The target is a TfoX N-terminal domain-containing protein.

Target sequence: MKIPHPEKESMDFFQSLVPEDTRVTVRPMFGNISAFVNGNMFFGLFGNDLFLRLSDEDRKGLLRNKGASVLEPMKGRPMKDYVVVPKAWRDRPETVSSWITKALEWSSKLPPKKTKK

Starting nanobody sequence: EVQLVESGGGVVQPGGSLRLSCAASGFPPSDLWMYWYRQAAGIERELIASIDDDEDIYYVDSVKGRFTISRDNSENTMYLQMNSLRAEDTGLYYCAAYRQTSRRTGELYWGQGTLVTVSS

Backbone model:
């Protein structure tokens, strides 16, 4: 599995979108960066691609947008529930933020996971 | 001010060994996640090994059993011992560090790279 590195601009954009919510923790994930709630990842970078973890309904809704795709770090092995936002949405941070809120709300209802840190 | 400096690169024959070092200086006391990346010609940088703030270690499959990452926290120096080197290991090797500044913020730093050439 190849794990690309994020560029500074992608890191800055990711960081600017992290919710100001005391339940949220940001941590590295295999050289990339992700946000967690109760130990459940809901928002992150894979290289320069921003991804969200969403309910099945919201995942399908996001995928209707031109440029959205399933997160698939290994060819033929898509990650369930994870969607890459369109690159064009870099120009529409409010749109991305609204979907991040959906991701946070959904993931906050999942069973807590312990992180080793 | 804040720097990551790699060293230890060079030219080696297949099957040989090299030890890379990454010296971190100018960092305030903080939790660091540290990484080795490799960049072959015409390819984006790829993660090959990491060591987190709790000393948990990760290797990609292509280097498992051949490479060993370690860290001397008293010197803020990370090492990569590379054994059984192959031609496909040729590339620039970058050190990277993530410094966590709050629960929700941090900064990623990069070194300048050290060249490893494995040639017969």
């Amino acid at each position: 599995m190849k794990i690309p590195h994020p560029e500074k601009e992608s890191m800055d954009f990711f960081q600017s979108l992290v919710p100001e919510d005391t339940r949220v923790t940001v941590r590295p994930m295999f050289g990339n960066i992700s946000a967690f709630v109760n130990g459940n990842m809901f928002f992150g970078l894979f290289g320069n691609d921003l991804f969200l973890r969403l309910s099945d309904e919201d995942r399908k809704g996001l995928l209707r947008n031109k440029g959205a795709s399933v997160l698939e770090p290994m060819k033929g092995r898509p990650m369930k529930d994870y969607v890459v936002v369109p690159k064009a949405w870099r120009d529409r941070p409010e749109t991305v933020s609204s979907w991040i809120t959906k991701a946070l709300e959904w993931s906050s209802k999942l069973p807590p996971k312990k992180t080793k840190k | 001010e804040v720097q990551l400096v790699e060293s230890g690169g060079g030219v080696v024959q297949p099957g040989g060994s090299l030890r890379l070092s990454c010296a971190a200086s100018g960092f305030p006391p903080s939790d660091l996640w540290m990484y080795w990346y490799r960049q072959a010609a015409g390819i984006e940088r790829e993660l090959i090994a990491s060591i987190d703030d709790d000393e948990d270690i990760y290797y990609v499959d292509s280097v498992k059993g051949r490479f060993t990452i370690s860290r001397d926290n008293s010197e803020n120096t990370m090492y990569l011992q590379m054994n059984s080197l192959r031609a496909e290991d040729t590339g620039l090797y970058y050190c990277a560090a993530y410094r966590q500044t709050s629960r929700r913020t941090g900064e990623l730093y990069w070194g300048q790279g050290t060249l490893v050439t494995v040639s017969s």

All structures and binding outcomes described here are computed predictions, not experimental measurements.

The first trial combines Y35G in CDR1 with R104K in CDR3 (numbering is sequential along each chain), and the variant is predicted to bind far worse than the starting design. Originally, binder Y35 rests against target G31, while binder R104 lies across target V18 and V24 and hydrogen-bonds to the backbone of target D21. The variant cannot be placed reliably, so neither substitution can be singled out. The starting design remains the current lead.

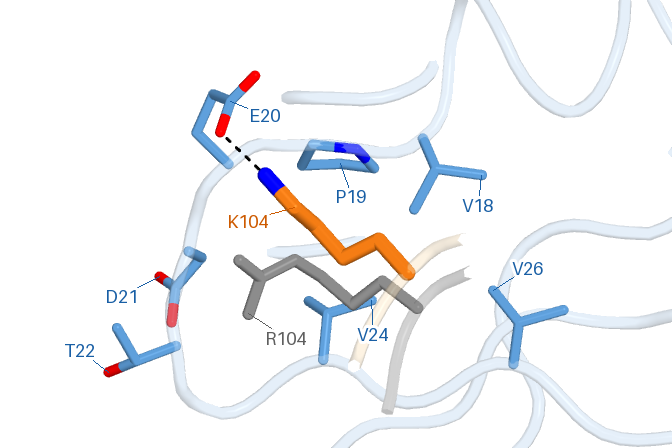
R104K near target V18, D21 and V24, with the old side chain in gray, the new one in orange and target residues in blue. These views use one predicted model apiece and draw its polar contacts as dashes; the discussion ignores those that don't recur across predictions.

Y98E, in CDR3, is predicted to weaken binding greatly. The tyrosine sits against target P28 and I33, and with glutamate no dependable binding mode emerges. This nonpolar patch probably suits an aromatic ring better than a carboxylate, which is costly to remove from water. Y98 is kept.

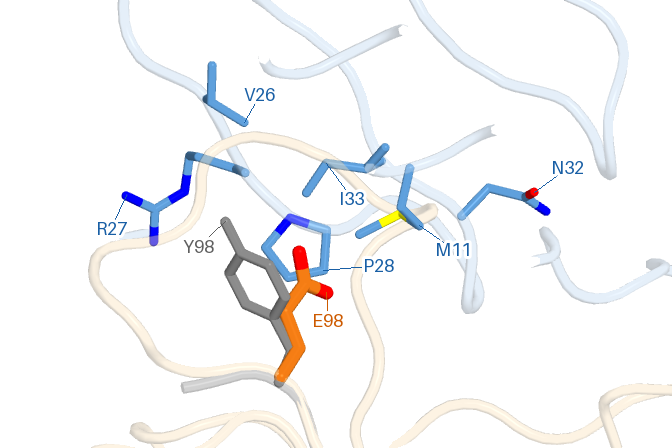
Y98E, laid onto the earlier design's pose, beside target P28 and I33.

T105S, also in CDR3, gives a better predicted binder and becomes the current lead. Threonine presses against target Q15, whereas serine only grazes target Q15 and V26. No substantial new contact explains the gain, although removing a methyl group may relieve crowding or let the loop settle more easily.

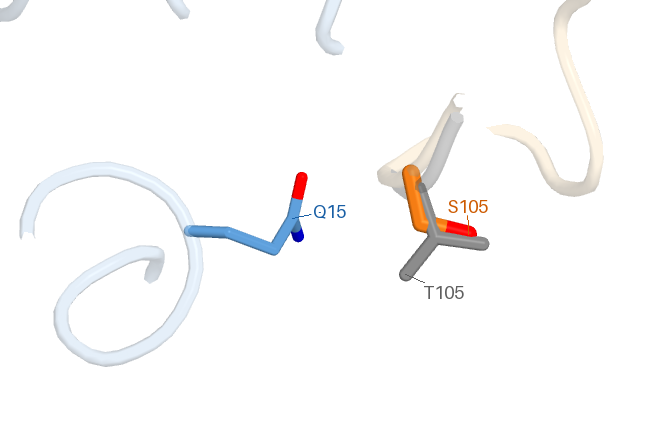
T105S beside target Q15.

With R103Y, the nanobody is predicted to bind far worse. This CDR3 arginine lies along target T25 and pairs backbone to backbone with V26 in the same target strand. The variant has no trustworthy pose and is dropped. A rigid ring may fit less readily along the strand than a flexible chain.

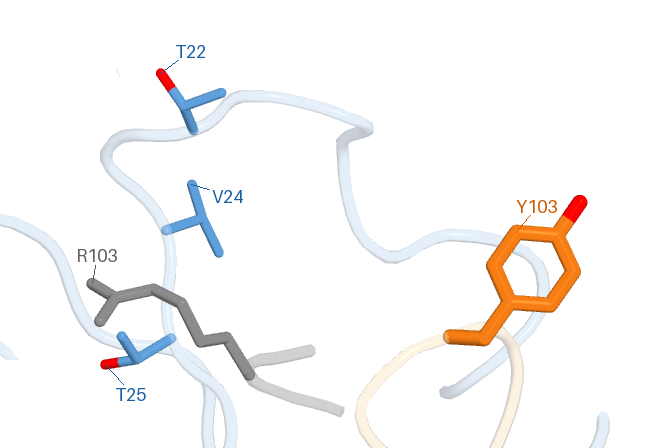
R103Y, laid onto the earlier design's pose, near target T22, V24 and T25.

Together, T101L and R103K are predicted to strengthen binding, and both enter the current lead. Binder position 101, in CDR3, makes no lasting target contact as either residue. K103 preserves the contacts with target T25 and V26 and adds a hydrogen bond to the backbone of target T22, while binder L108 now meets target P6. The new bond is a plausible contributor, but the two substitutions' effects cannot be separated.

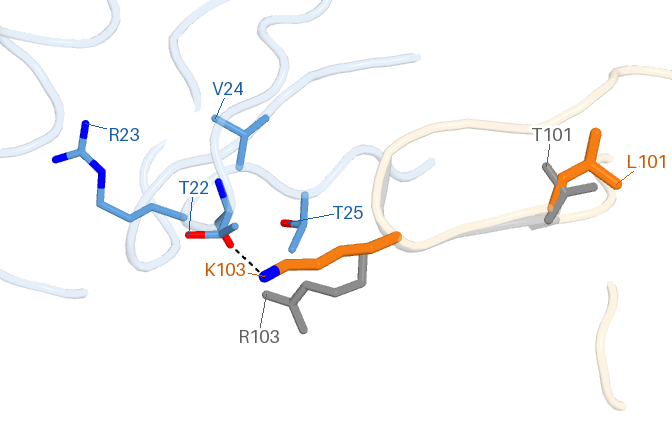
R103K and T101L, shown with target T22, R23, V24 and T25.

The next trial pairs K103L with R104F and yields a much poorer predicted binder, so neither is retained. The original side chains hydrogen-bond to the target backbone at T22 and D21, respectively, which leucine and phenylalanine side chains cannot do. That loss may be why no convincing complex forms, though either substitution could be responsible.

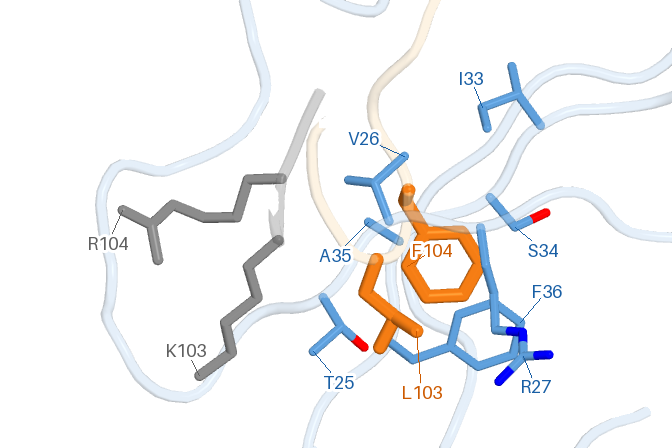
K103L and R104F, laid onto the earlier design's pose, with target T25, V26, R27 and I33.

R104L alone is predicted to weaken binding sharply and is set aside. Leucine still touches target V18 and V24, and its backbone still bonds to target Q15. However, the hydrogen bond to target D21 disappears, as does the contact between binder L108 and target P6. Nonpolar contact thus appears insufficient at position 104.

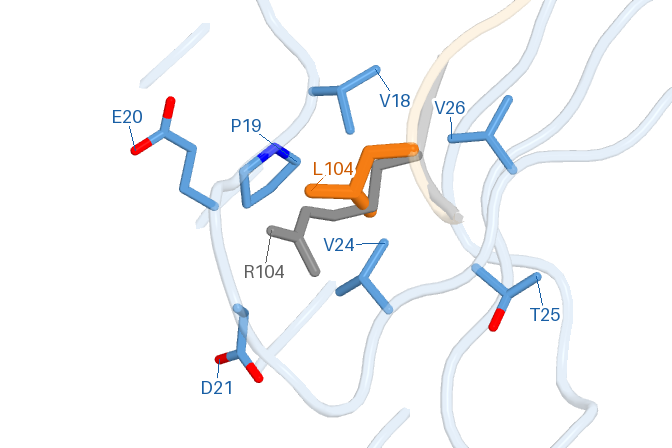
R104L among target V18, D21 and V24.

The CDR3 substitution G106N is predicted to bind far worse than the current lead. Glycine only brushes target Q15, and the asparagine variant has no reliable placement. So faint a contact explains little, but the loop may need glycine's small size or backbone freedom. G106 stays.

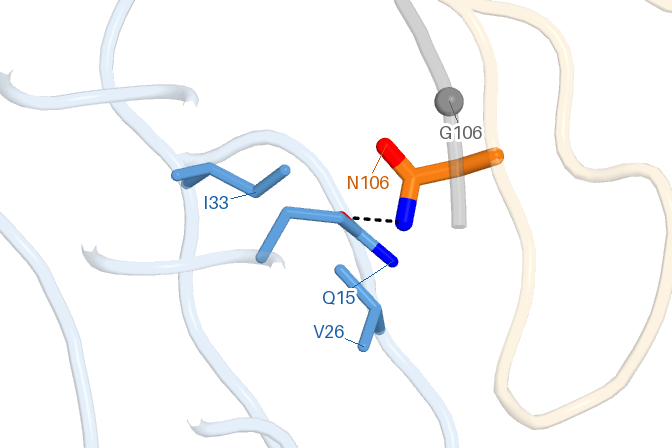
G106N with target Q15, V26 and I33.

Combining Y58F in CDR2 with G106S produces a far poorer predicted binder, and both are discarded. In the current lead, binder Y58 leans on target I3 and F30, whereas the variant's interface cannot be modelled with confidence. A need for glycine at 106 would fit this trial and the previous one, but loss of the tyrosine hydroxyl may also matter.

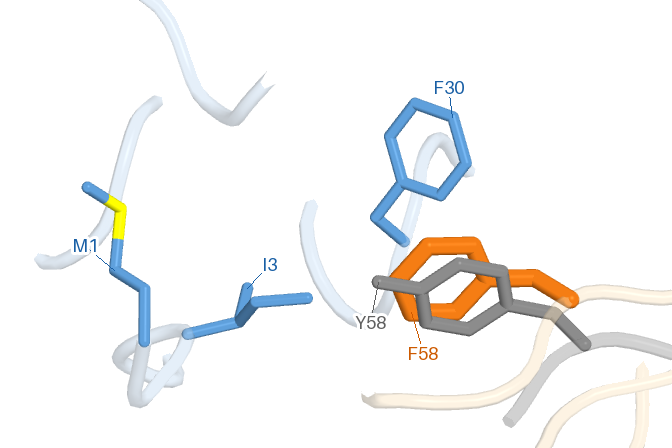
Y58F near target M1, I3 and F30.

W33Y in CDR1, together with R104W, leaves predicted binding about the same, and the current lead stands. Either ring at binder position 33 contacts target P28. W104 loses the backbone bond to target Q15, but touches target V18, E20, D21 and V24 and hydrogen-bonds to the backbone of the last two. Unlike leucine, tryptophan has a side-chain donor, which may help it stand in for arginine.

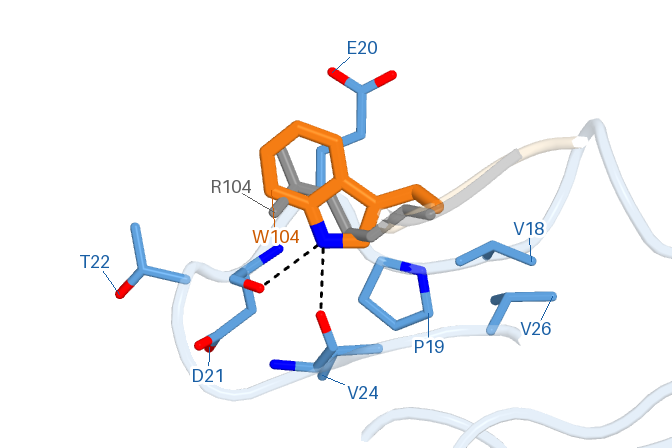
R104W among target V18, E20, D21 and V24.

On its own, R104F is predicted to bind far worse and is rejected. Arginine's contacts with target Q15, V18, D21 and V24 give way to an uncertain pose. Phenylalanine is aromatic but has no side-chain donor, supporting the inference that bonding to this target loop matters. It could also account for the earlier K103L and R104F result, leaving the effect of K103L unknown.

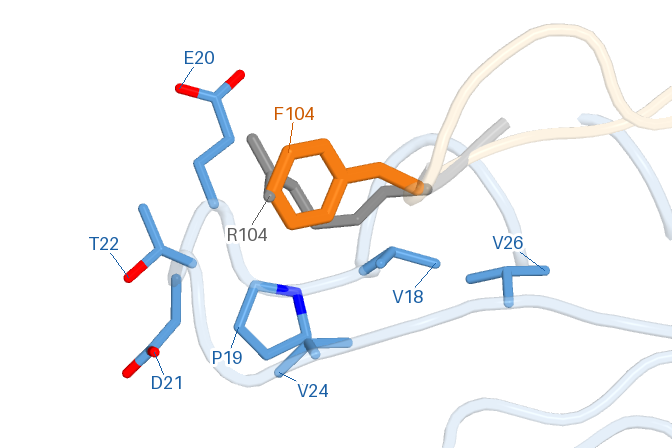
R104F near target V18, D21 and V24.

K103P makes a poorer predicted binder, so lysine is kept. Backbone pairing with target V26 survives, but the bond to target T22 and the contact with target T25 are lost, and binder L108 leaves target P6. Proline's short, closed ring presumably lacks the reach of lysine.

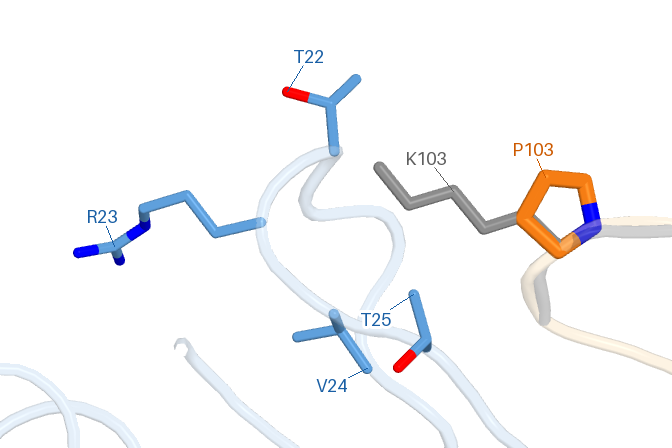
K103P beside target T22 and T25.

S105N is predicted to weaken binding and is not carried forward. Where serine hardly reaches the target, asparagine both touches and hydrogen-bonds to target Q15, yet binder L108 loses target P6. As with threonine, a larger side chain may shift the loop unfavorably, at a cost that an extra hydrogen bond does not repay.

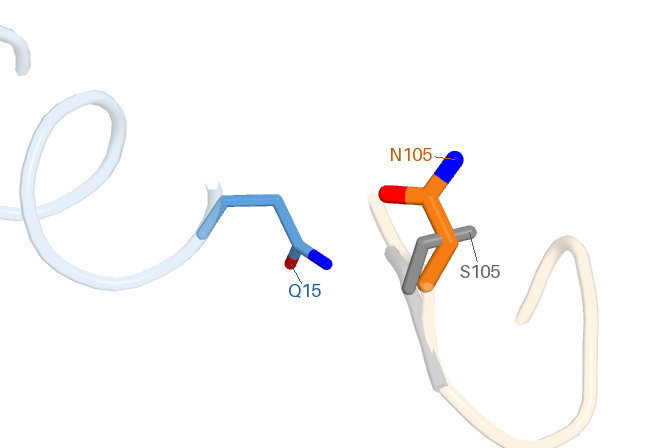
S105N beside target Q15.

The Y58E variant is predicted to bind far better and becomes the current lead. Glutamate gives up tyrosine's contact with target I3 but stays against target F30. Binder S50 and V60 now also meet F30, and binder D56 forms a salt bridge with target K116, as it does in the starting design. Removing the bulky ring may let F30 settle closer to the nanobody; the glutamate itself shows no charge pairing.

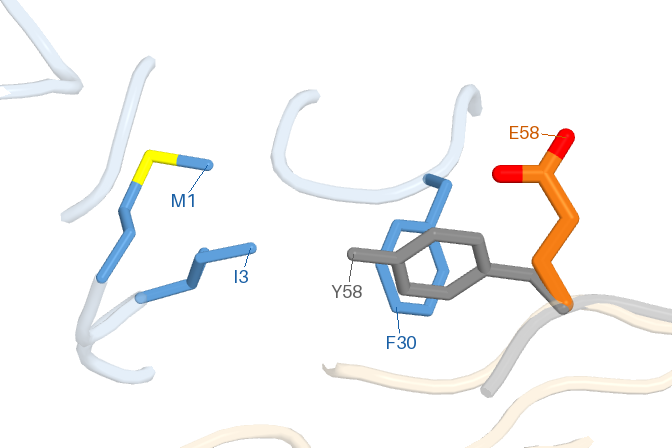
Y58E near target M1, I3 and F30.

Tried alone, W33Y is predicted to bind about as well as the current lead, which keeps its tryptophan. Tyrosine holds the contact with target P28 but not M29, and binder K103 loses its bond to target T22. Neither lost interaction seems essential in this setting.

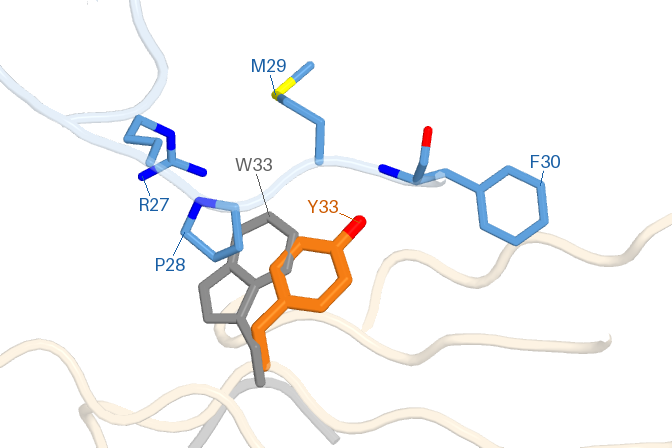
W33Y with target R27, P28, M29 and F30.

R104K alone makes no appreciable difference to predicted binding, and arginine stays. Lysine retains the contacts with target Q15, V18 and V24 and hydrogen-bonds to the target backbone at P19, E20 and D21, consistent with a need for a donor. This points to Y35G as the likelier cause of the first trial's loss, although the surrounding sequence now differs.

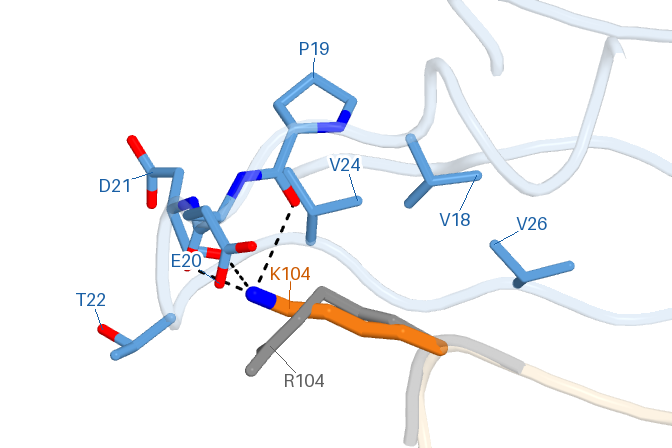
R104K among target V18, P19, E20, D21 and V24.

The best design of the series carries Y58E, T101L, R103K and T105S. It is predicted to bind far better than the starting design, through a confidently modelled interface.

Final sequence: EVQLVESGGGVVQPGGSLRLSCAASGFPPSDLWMYWYRQAAGIERELIASIDDDEDIEYVDSVKGRFTISRDNSENTMYLQMNSLRAEDTGLYYCAAYRQLSKRSGELYWGQGTLVTVSS

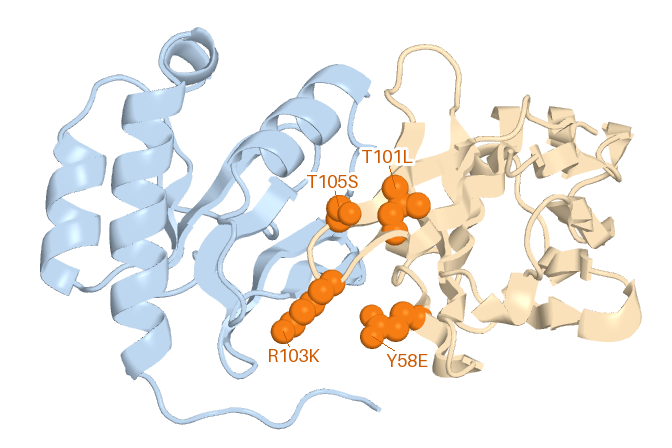
The whole final complex, with the target in pale blue, the binder in pale orange and side chains that differ from the start as orange spheres.

The predictions favor a binder whose CDR3 runs along the target strand around V26, held by hydrogen bonds from binder Q100 and the backbone of position 103. A long, flexible, basic side chain suits 103 better than tyrosine or proline. Position 104 appears to need a side chain that covers target V18 and V24 while donating a hydrogen bond to the backbone at D21. Arginine and lysine serve, as does tryptophan alongside W33Y, whereas leucine and phenylalanine are best avoided. Small residues are preferred next, with serine at 105 and glycine at 106.

Elsewhere, the predictions favor tyrosine over glutamate at binder position 98, against target P28 and I33, and accept tryptophan or tyrosine at 33. Glycine at 35 is probably a liability. At 58 they prefer glutamate to tyrosine, with binder L47, S50 and V60 gathered around target F30. Framework residues Y37, R45 and W110 complete the modelled interface at target H5, though no trial tests their requirements.